# Mutations in a nanobody directed at a turtle C-type lectin domain

The site posed a mixed chemical problem: nonpolar helical surface lay beside loops bearing charged side chains and exposed backbone. A binder had to cover the former without leaving the latter short of polar partners. The target was a C-type lectin domain-containing protein from Pelodiscus sinensis, and the binder a 115-residue nanobody, numbered sequentially rather than by an antibody scheme. All structures and binding effects were computed, not measured, and may be mistaken.

Target sequence: MCSPPGLPAACCPDDWIKIQRECFYFSKAQGDWTNGQNSCSSLNASLAWIDSPEVLGSLLPYPGKLDHWIGLRKDTVGVWRWVNGTEFDHRFQIQGGAYCVYLDKEVKVISSSCSTERKWICSKL

Starting nanobody: QVQLVESGGALVQPGGSLRLSCAASGFTLSNSSVRWYRQAPGKEREWVAGMLLAYGVASYEDSVKGRFTISRDDARNTVYLQMNSLKPEDTAVYYCNVDGSPEYWGQGTQVTVSS

In the starting model, the binder's CDR2 residues Leu52, Tyr55 and Val57 lay against the target helix that includes Pro53, Leu56 and Leu60. From CDR1, Ser32, Ser33 and Arg35 made hydrogen bonds to the target, while framework Trp47 met target Pro61 and CDR3 Asp99 met target Lys105. Each design was built on and compared with the reference, the best design up to that point. Mutations always refer to the binder.

## 1. S33K + L52V

The S33K + L52V variant was predicted to reduce affinity sharply. Ser33 had hydrogen-bonded to the backbone of target Glu106, and Leu52 had rested against target Leu56, Gly57, Leu60 and Val107. The variant could not be placed reliably. Lysine may have crowded the loop, or valine fallen short of the nonpolar patch, but the two effects were not separable.

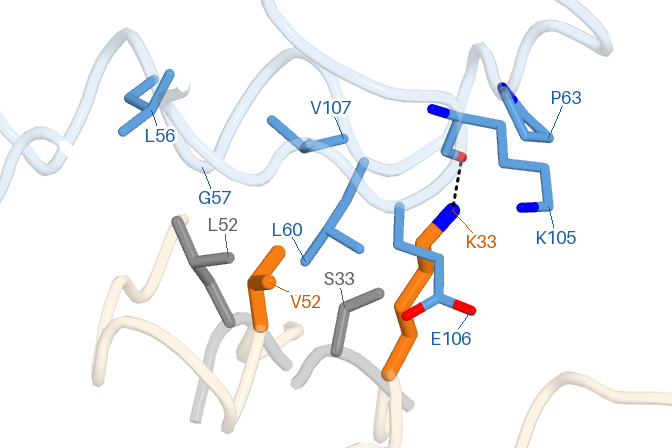
S33K + L52V near target Leu56, Leu60, Glu106 and Val107, with old side chains gray, new ones orange and target residues blue. Dashes in these pictures mark polar contacts in a single prediction; some don't hold up in repeat predictions, and the text doesn't count them.

## 2. S32T + G100L

According to the prediction, S32T + G100L made the binder better at holding the target. Ser32 had hydrogen-bonded to target Glu106, which Thr32 only grazed. In CDR3, Gly100 had brushed target Pro63, whereas Leu100 brushed Glu106. The gain probably arose indirectly, since the backbones of binder Ser33 and Asp99 now formed hydrogen bonds to Glu106. Both mutations entered the reference.

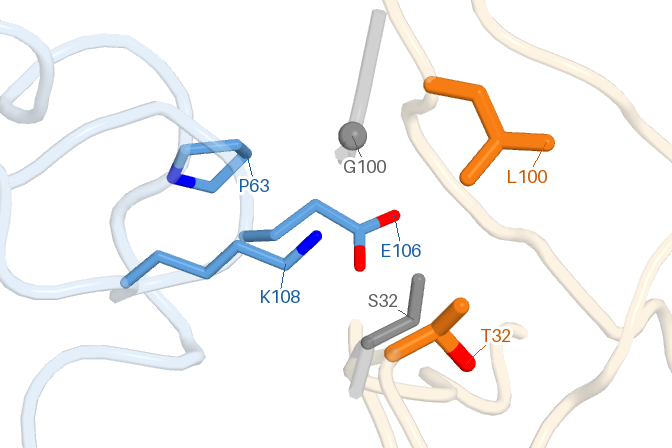
S32T + G100L with target Pro63, Glu106 and Lys108.

## 3. T32S + L52R

Under T32S + L52R, predicted binding was much worse. Thr32 had been only marginally in contact with target Glu106, whereas Leu52 had occupied the nonpolar patch. No dependable pose emerged. Burying a charged arginine among the target's leucines was the likelier cause, although it was not tested alone.

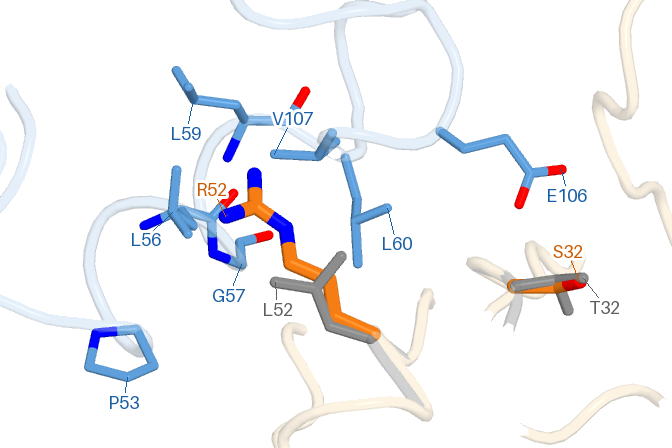
T32S + L52R laid onto the earlier design's pose, near target Leu56, Leu60, Glu106 and Val107.

## 4. Y55S + S59Y

Introducing Y55S + S59Y gave a steep decline in modelled binding. Tyr55 had lain against target Pro53 and Phe92 and hydrogen-bonded to the Gln93 backbone, while Ser59, also in CDR2, had bonded to the target's Gly57 backbone. The variant's position was uncertain. Removing one ring presumably cost contact surface, and adding another beside the helix may have caused crowding.

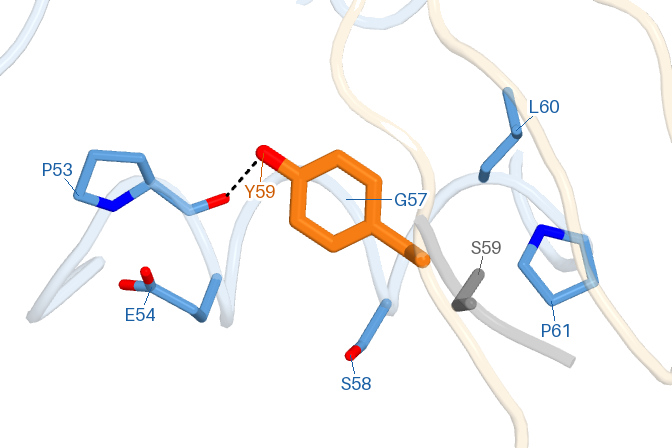
S59Y beside target Glu54, Gly57, Ser58 and Pro61.

## 5. T32S + A58G

In the modelled complex, T32S + A58G was affinity-neutral. Serine at 32 skimmed target Glu106 as threonine had, and neither alanine nor glycine at CDR2 position 58 made lasting contact. This tolerance pointed to L52R as the problem in design 3 and hinted that G100L mattered more in design 2, although A58G clouded both comparisons. The reference was retained.

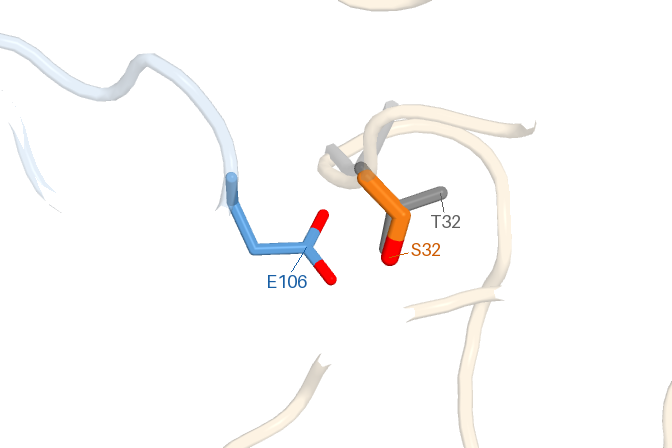
T32S beside target Glu106.

## 6. L52D

By the prediction, L52D made the binder far worse at holding the target. Leucine had covered target Leu56, Gly57, Leu60 and Val107, and with aspartate no convincing complex formed. This single mutation suggested that the patch could not repay the cost of stripping water from a carboxylate.

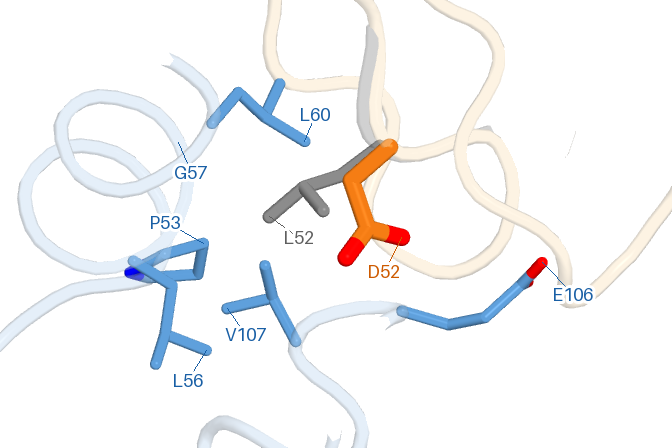
L52D laid onto the earlier design's pose, facing target Leu56, Gly57, Leu60 and Val107.

## 7. L52M

Under L52M, computed binding was worse. Methionine still reached target Leu56, Leu60 and Val107, but not Gly57. Binder Tyr55 shifted from target Pro53 to Leu56, Ser59 settled against target Gly57, and Arg35 lost its packing against target Leu60. Nonpolar character apparently preserved the pose, but the flexible, unbranched chain may have fitted less snugly.

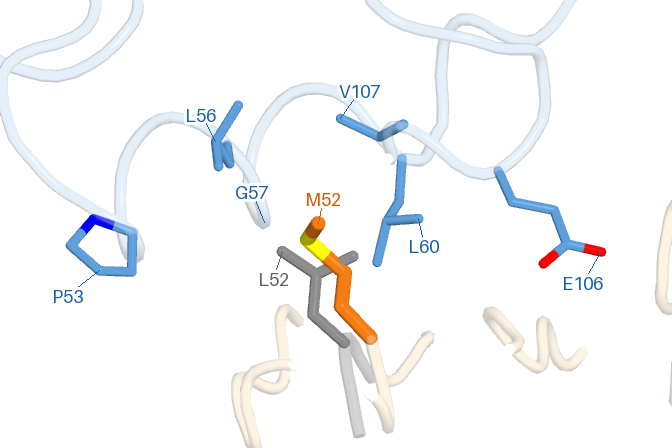
L52M among target Leu56, Gly57, Leu60 and Val107.

## 8. G50F + Y55M

With G50F + Y55M came a large drop in predicted binding. Gly50 in CDR2 had just reached target Leu60, and Tyr55 had engaged target Pro53, Phe92 and Gln93. No pose could be trusted. Phenylalanine may have lacked room, and methionine offered neither tyrosine's ring nor its hydroxyl, so either could have been responsible.

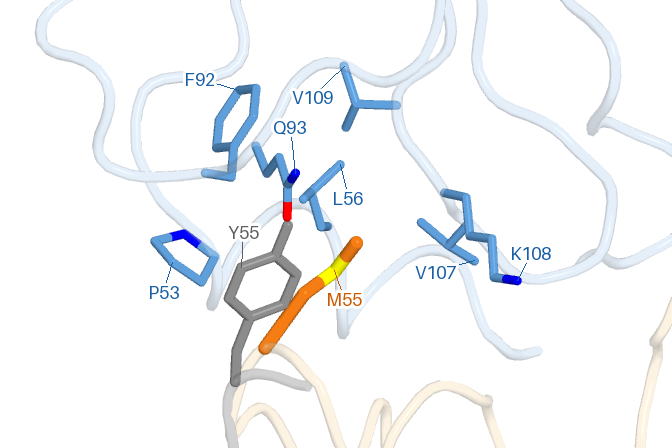
Y55M laid onto the earlier design's pose, near target Pro53, Phe92 and Gln93.

## 9. V57L

The V57L variant was computed to be affinity-reducing. Valine had contacted target Pro53 and Glu54, but leucine kept only Pro53. Binder Tyr55 moved from Pro53 to target Leu56, and Ser59 lost its hydrogen bond to the target's Gly57 backbone. Moving the branch point outward seemed to disturb how CDR2 sat on the helix.

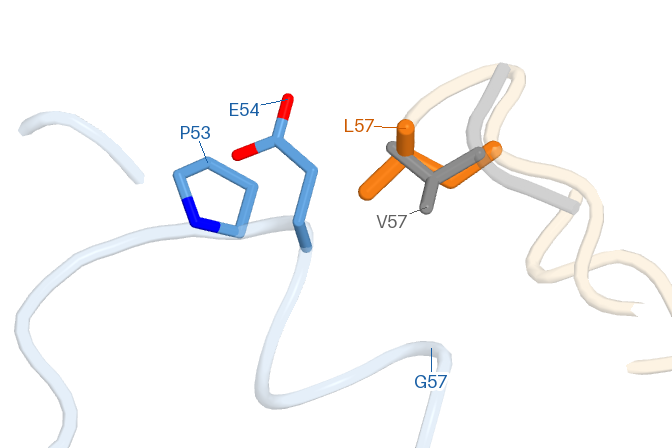
V57L against target Pro53, Glu54 and Gly57.

## 10. S33H + R35Y

According to the model, S33H + R35Y left the binder much less able to hold the target. Ser33 had been closely hydrogen-bonded to target Glu106, and Arg35 had bridged the backbones of target Leu60 and Lys105. The variant found no secure orientation. Rigid rings probably could not reproduce this polar network, though their separate costs were unknown.

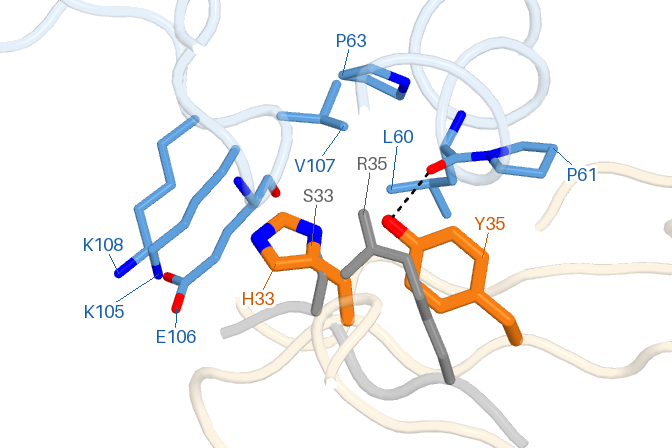
S33H + R35Y near target Leu60, Lys105 and Glu106.

## 11. L52R + D99W

Under L52R + D99W, binding was expected to be far worse. Besides Leu52's nonpolar contacts, the reference had Asp99 lying against target Lys105 and bonding through its backbone to Glu106. The complex was again poorly defined. The result agreed with a penalty for charge at 52, but left tryptophan's contribution unresolved.

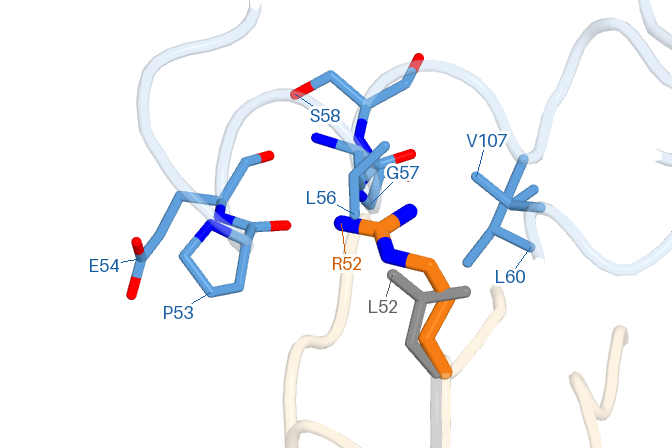
L52R laid onto the earlier design's pose, near target Leu56, Gly57, Leu60 and Val107.

## 12. S33R + R35G

Introducing S33R + R35G produced a severe decline in predicted binding. The mutations replaced the small partner of target Glu106 and removed the side chain linking target Leu60 and Lys105. No reliable pose resulted, so an arginine at 33 apparently could not stand in for the one at 35.

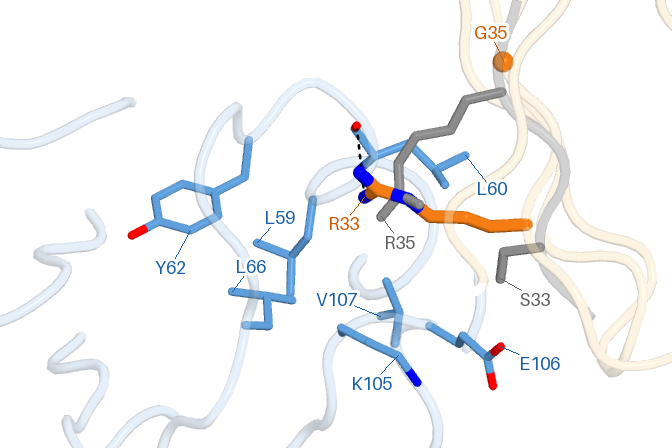
S33R + R35G near target Leu60, Lys105 and Glu106.

## 13. T32I + V57T

The T32I + V57T variant was modelled as strongly affinity-reducing. Ile32, like threonine, scarcely met target Glu106. Thr57 kept valine's contact with target Glu54 but lost Pro53, and binder Arg35 no longer packed against target Leu60. A hydroxyl may suit the proline ring less than a methyl does, but these modest changes did not fully explain so large a loss.

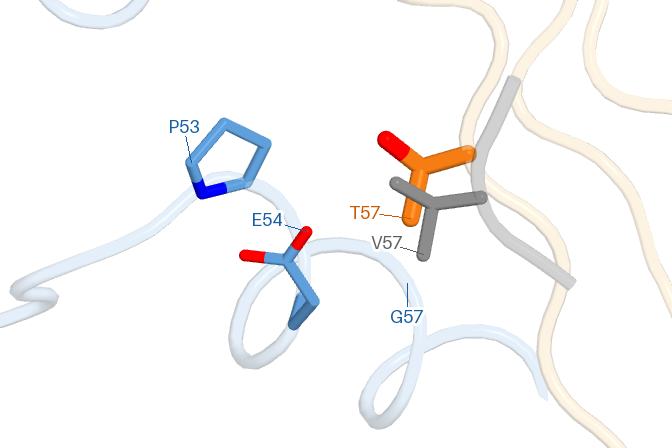
V57T beside target Pro53, Glu54 and Gly57.

## 14. R35M

R35M was predicted to make the binder far worse at holding the target. Methionine preserved the packing against target Leu60 but lost the hydrogen bonds to the Leu60 and Lys105 backbones. Binder Tyr55 left target Pro53 for Leu56 and Val109, bonding to the latter's backbone, without making up the loss. Arginine's guanidinium group, a good donor to backbone carbonyls, thus appeared to be the important part.

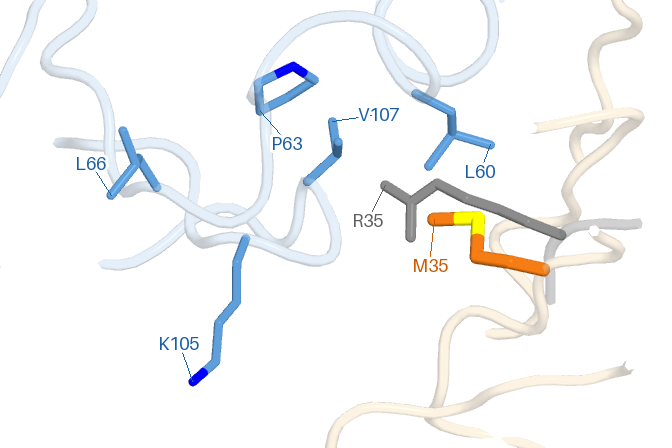
R35M between target Leu60 and Lys105.

## 15. L52F

Under L52F, modelled binding was much worse. The variant could not be positioned with confidence, although phenylalanine is nonpolar like the leucine it replaced. The space bounded by target Leu56, Gly57, Leu60 and Val107 was probably ill-shaped for a broad, rigid ring.

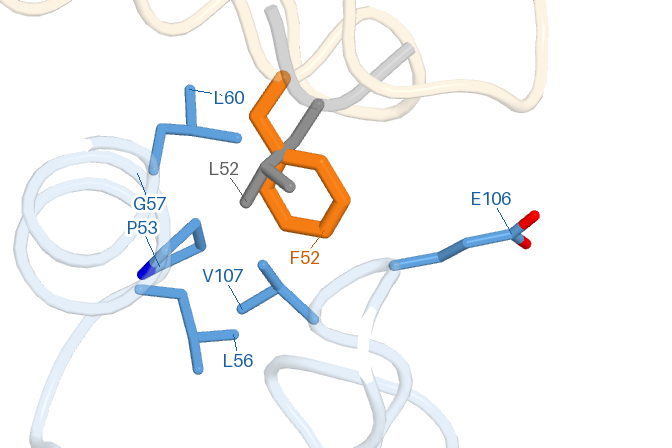
L52F at target Leu56, Gly57, Leu60 and Val107.

## 16. L52I

Introducing L52I brought an improvement in predicted binding. Isoleucine kept target Leu56, Leu60 and Val107 while giving up Gly57. Binder Tyr55 traded target Pro53 for Leu56, and both it and binder Ala54 gained contact with target Lys108. Methionine had made the same direct contacts, so the benefit plausibly came from a compact, β-branched shape that let CDR2 reach the Lys108 strand. L52I joined the reference.

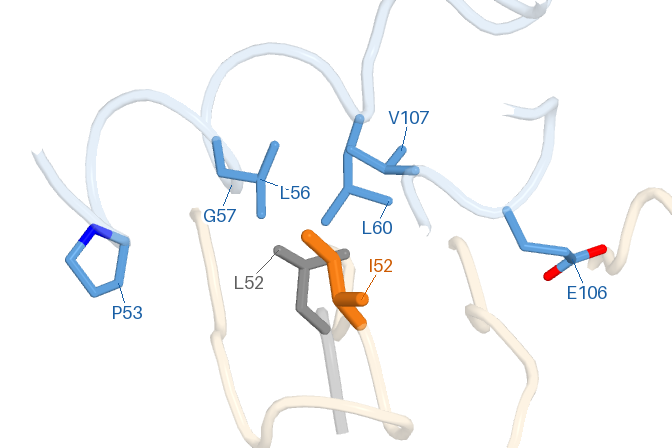
L52I among target Leu56, Leu60 and Val107.

## 17. S33T + V57I

The S33T + V57I variant was computed to be affinity-enhancing. Thr33 retained serine's hydrogen bonds and packing with target Glu106. Val57 had contacted only target Pro53 in this reference, whereas Ile57 also reached Phe92. Each mutation added a carbon while keeping the original chemistry. The Phe92 contact offered a possible explanation, but neither mutation was isolated. Both were carried forward.

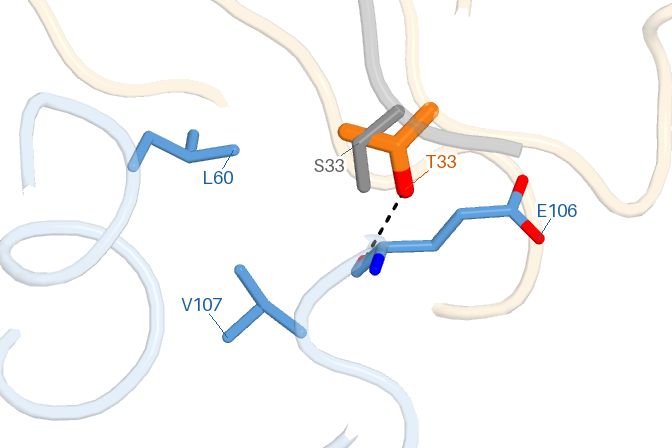
S33T with target Leu60, Glu106 and Val107.

## 18. I57L + D99W

According to the prediction, I57L + D99W made the binder worse at holding the target. Leu57 kept target Pro53 but exchanged Phe92 for Leu56. Trp99 still lay against target Lys105 but lost the salt bridge that Asp99 had formed with target Lys65 in this reference. Either loss could have mattered, and both mutations were discarded.

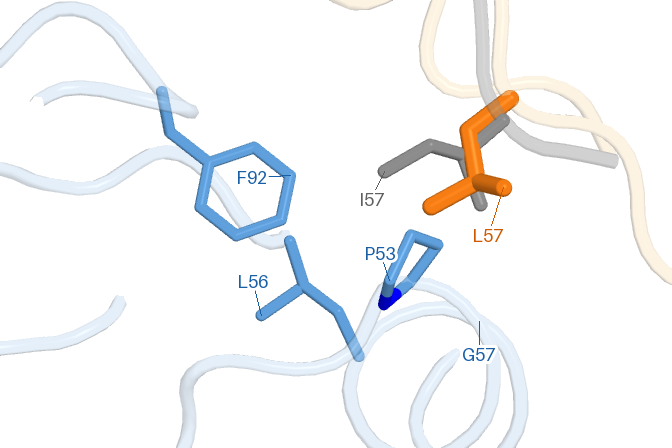
I57L near target Pro53, Leu56 and Phe92.

## What the predictions favored

Design 17 was the best overall, carrying S32T + S33T + L52I + V57I + G100L. Its interface was modelled with confidence, and its predicted binding was far better than that of the starting nanobody.

Final nanobody: QVQLVESGGALVQPGGSLRLSCAASGFTLSNTTVRWYRQAPGKEREWVAGMILAYGIASYEDSVKGRFTISRDDARNTVYLQMNSLKPEDTAVYYCNVDLSPEYWGQGTQVTVSS

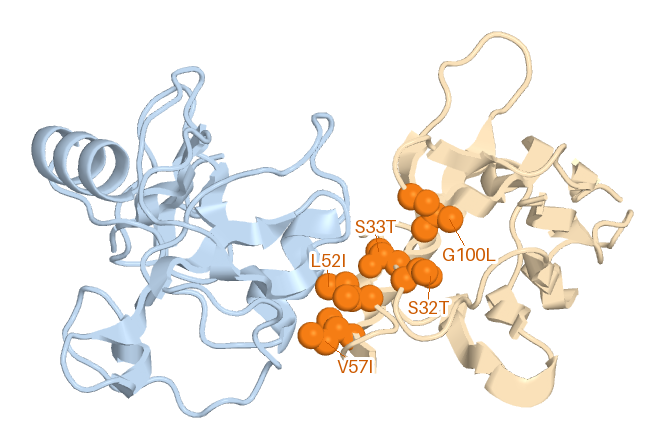
The whole final complex, with the target pale blue, the binder pale orange and side chains that differ from the start as orange spheres.

The predictions favored medium-sized, branched aliphatic side chains against the target's nonpolar surface. At binder position 52, facing target Leu56, Leu60 and Val107, isoleucine did best, then leucine, then methionine. At 57, the preferred designs had β-branched valine or isoleucine against target Pro53. Between them, Tyr55 ultimately spanned target Leu56, Phe92, Lys108 and Val109 and bonded to the Gln93 and Val109 backbones, although it was never replaced alone.

The polar part of the site favored hydrogen-bonding partners for the target backbone: Arg35 for Leu60 and Lys105, a small hydroxyl residue at 33 for Glu106, and Ser59 for Gly57. Asp99 supplied a countercharge to target Lys65. Of these, only Arg35 was tested singly.

The clearest things to avoid were a charge or an aromatic ring at 52, leucine at 57 and loss of the guanidinium at 35. Paired mutations also argued, less directly, against large residues at 33, 50 or 59, threonine at 57 and removal of Tyr55.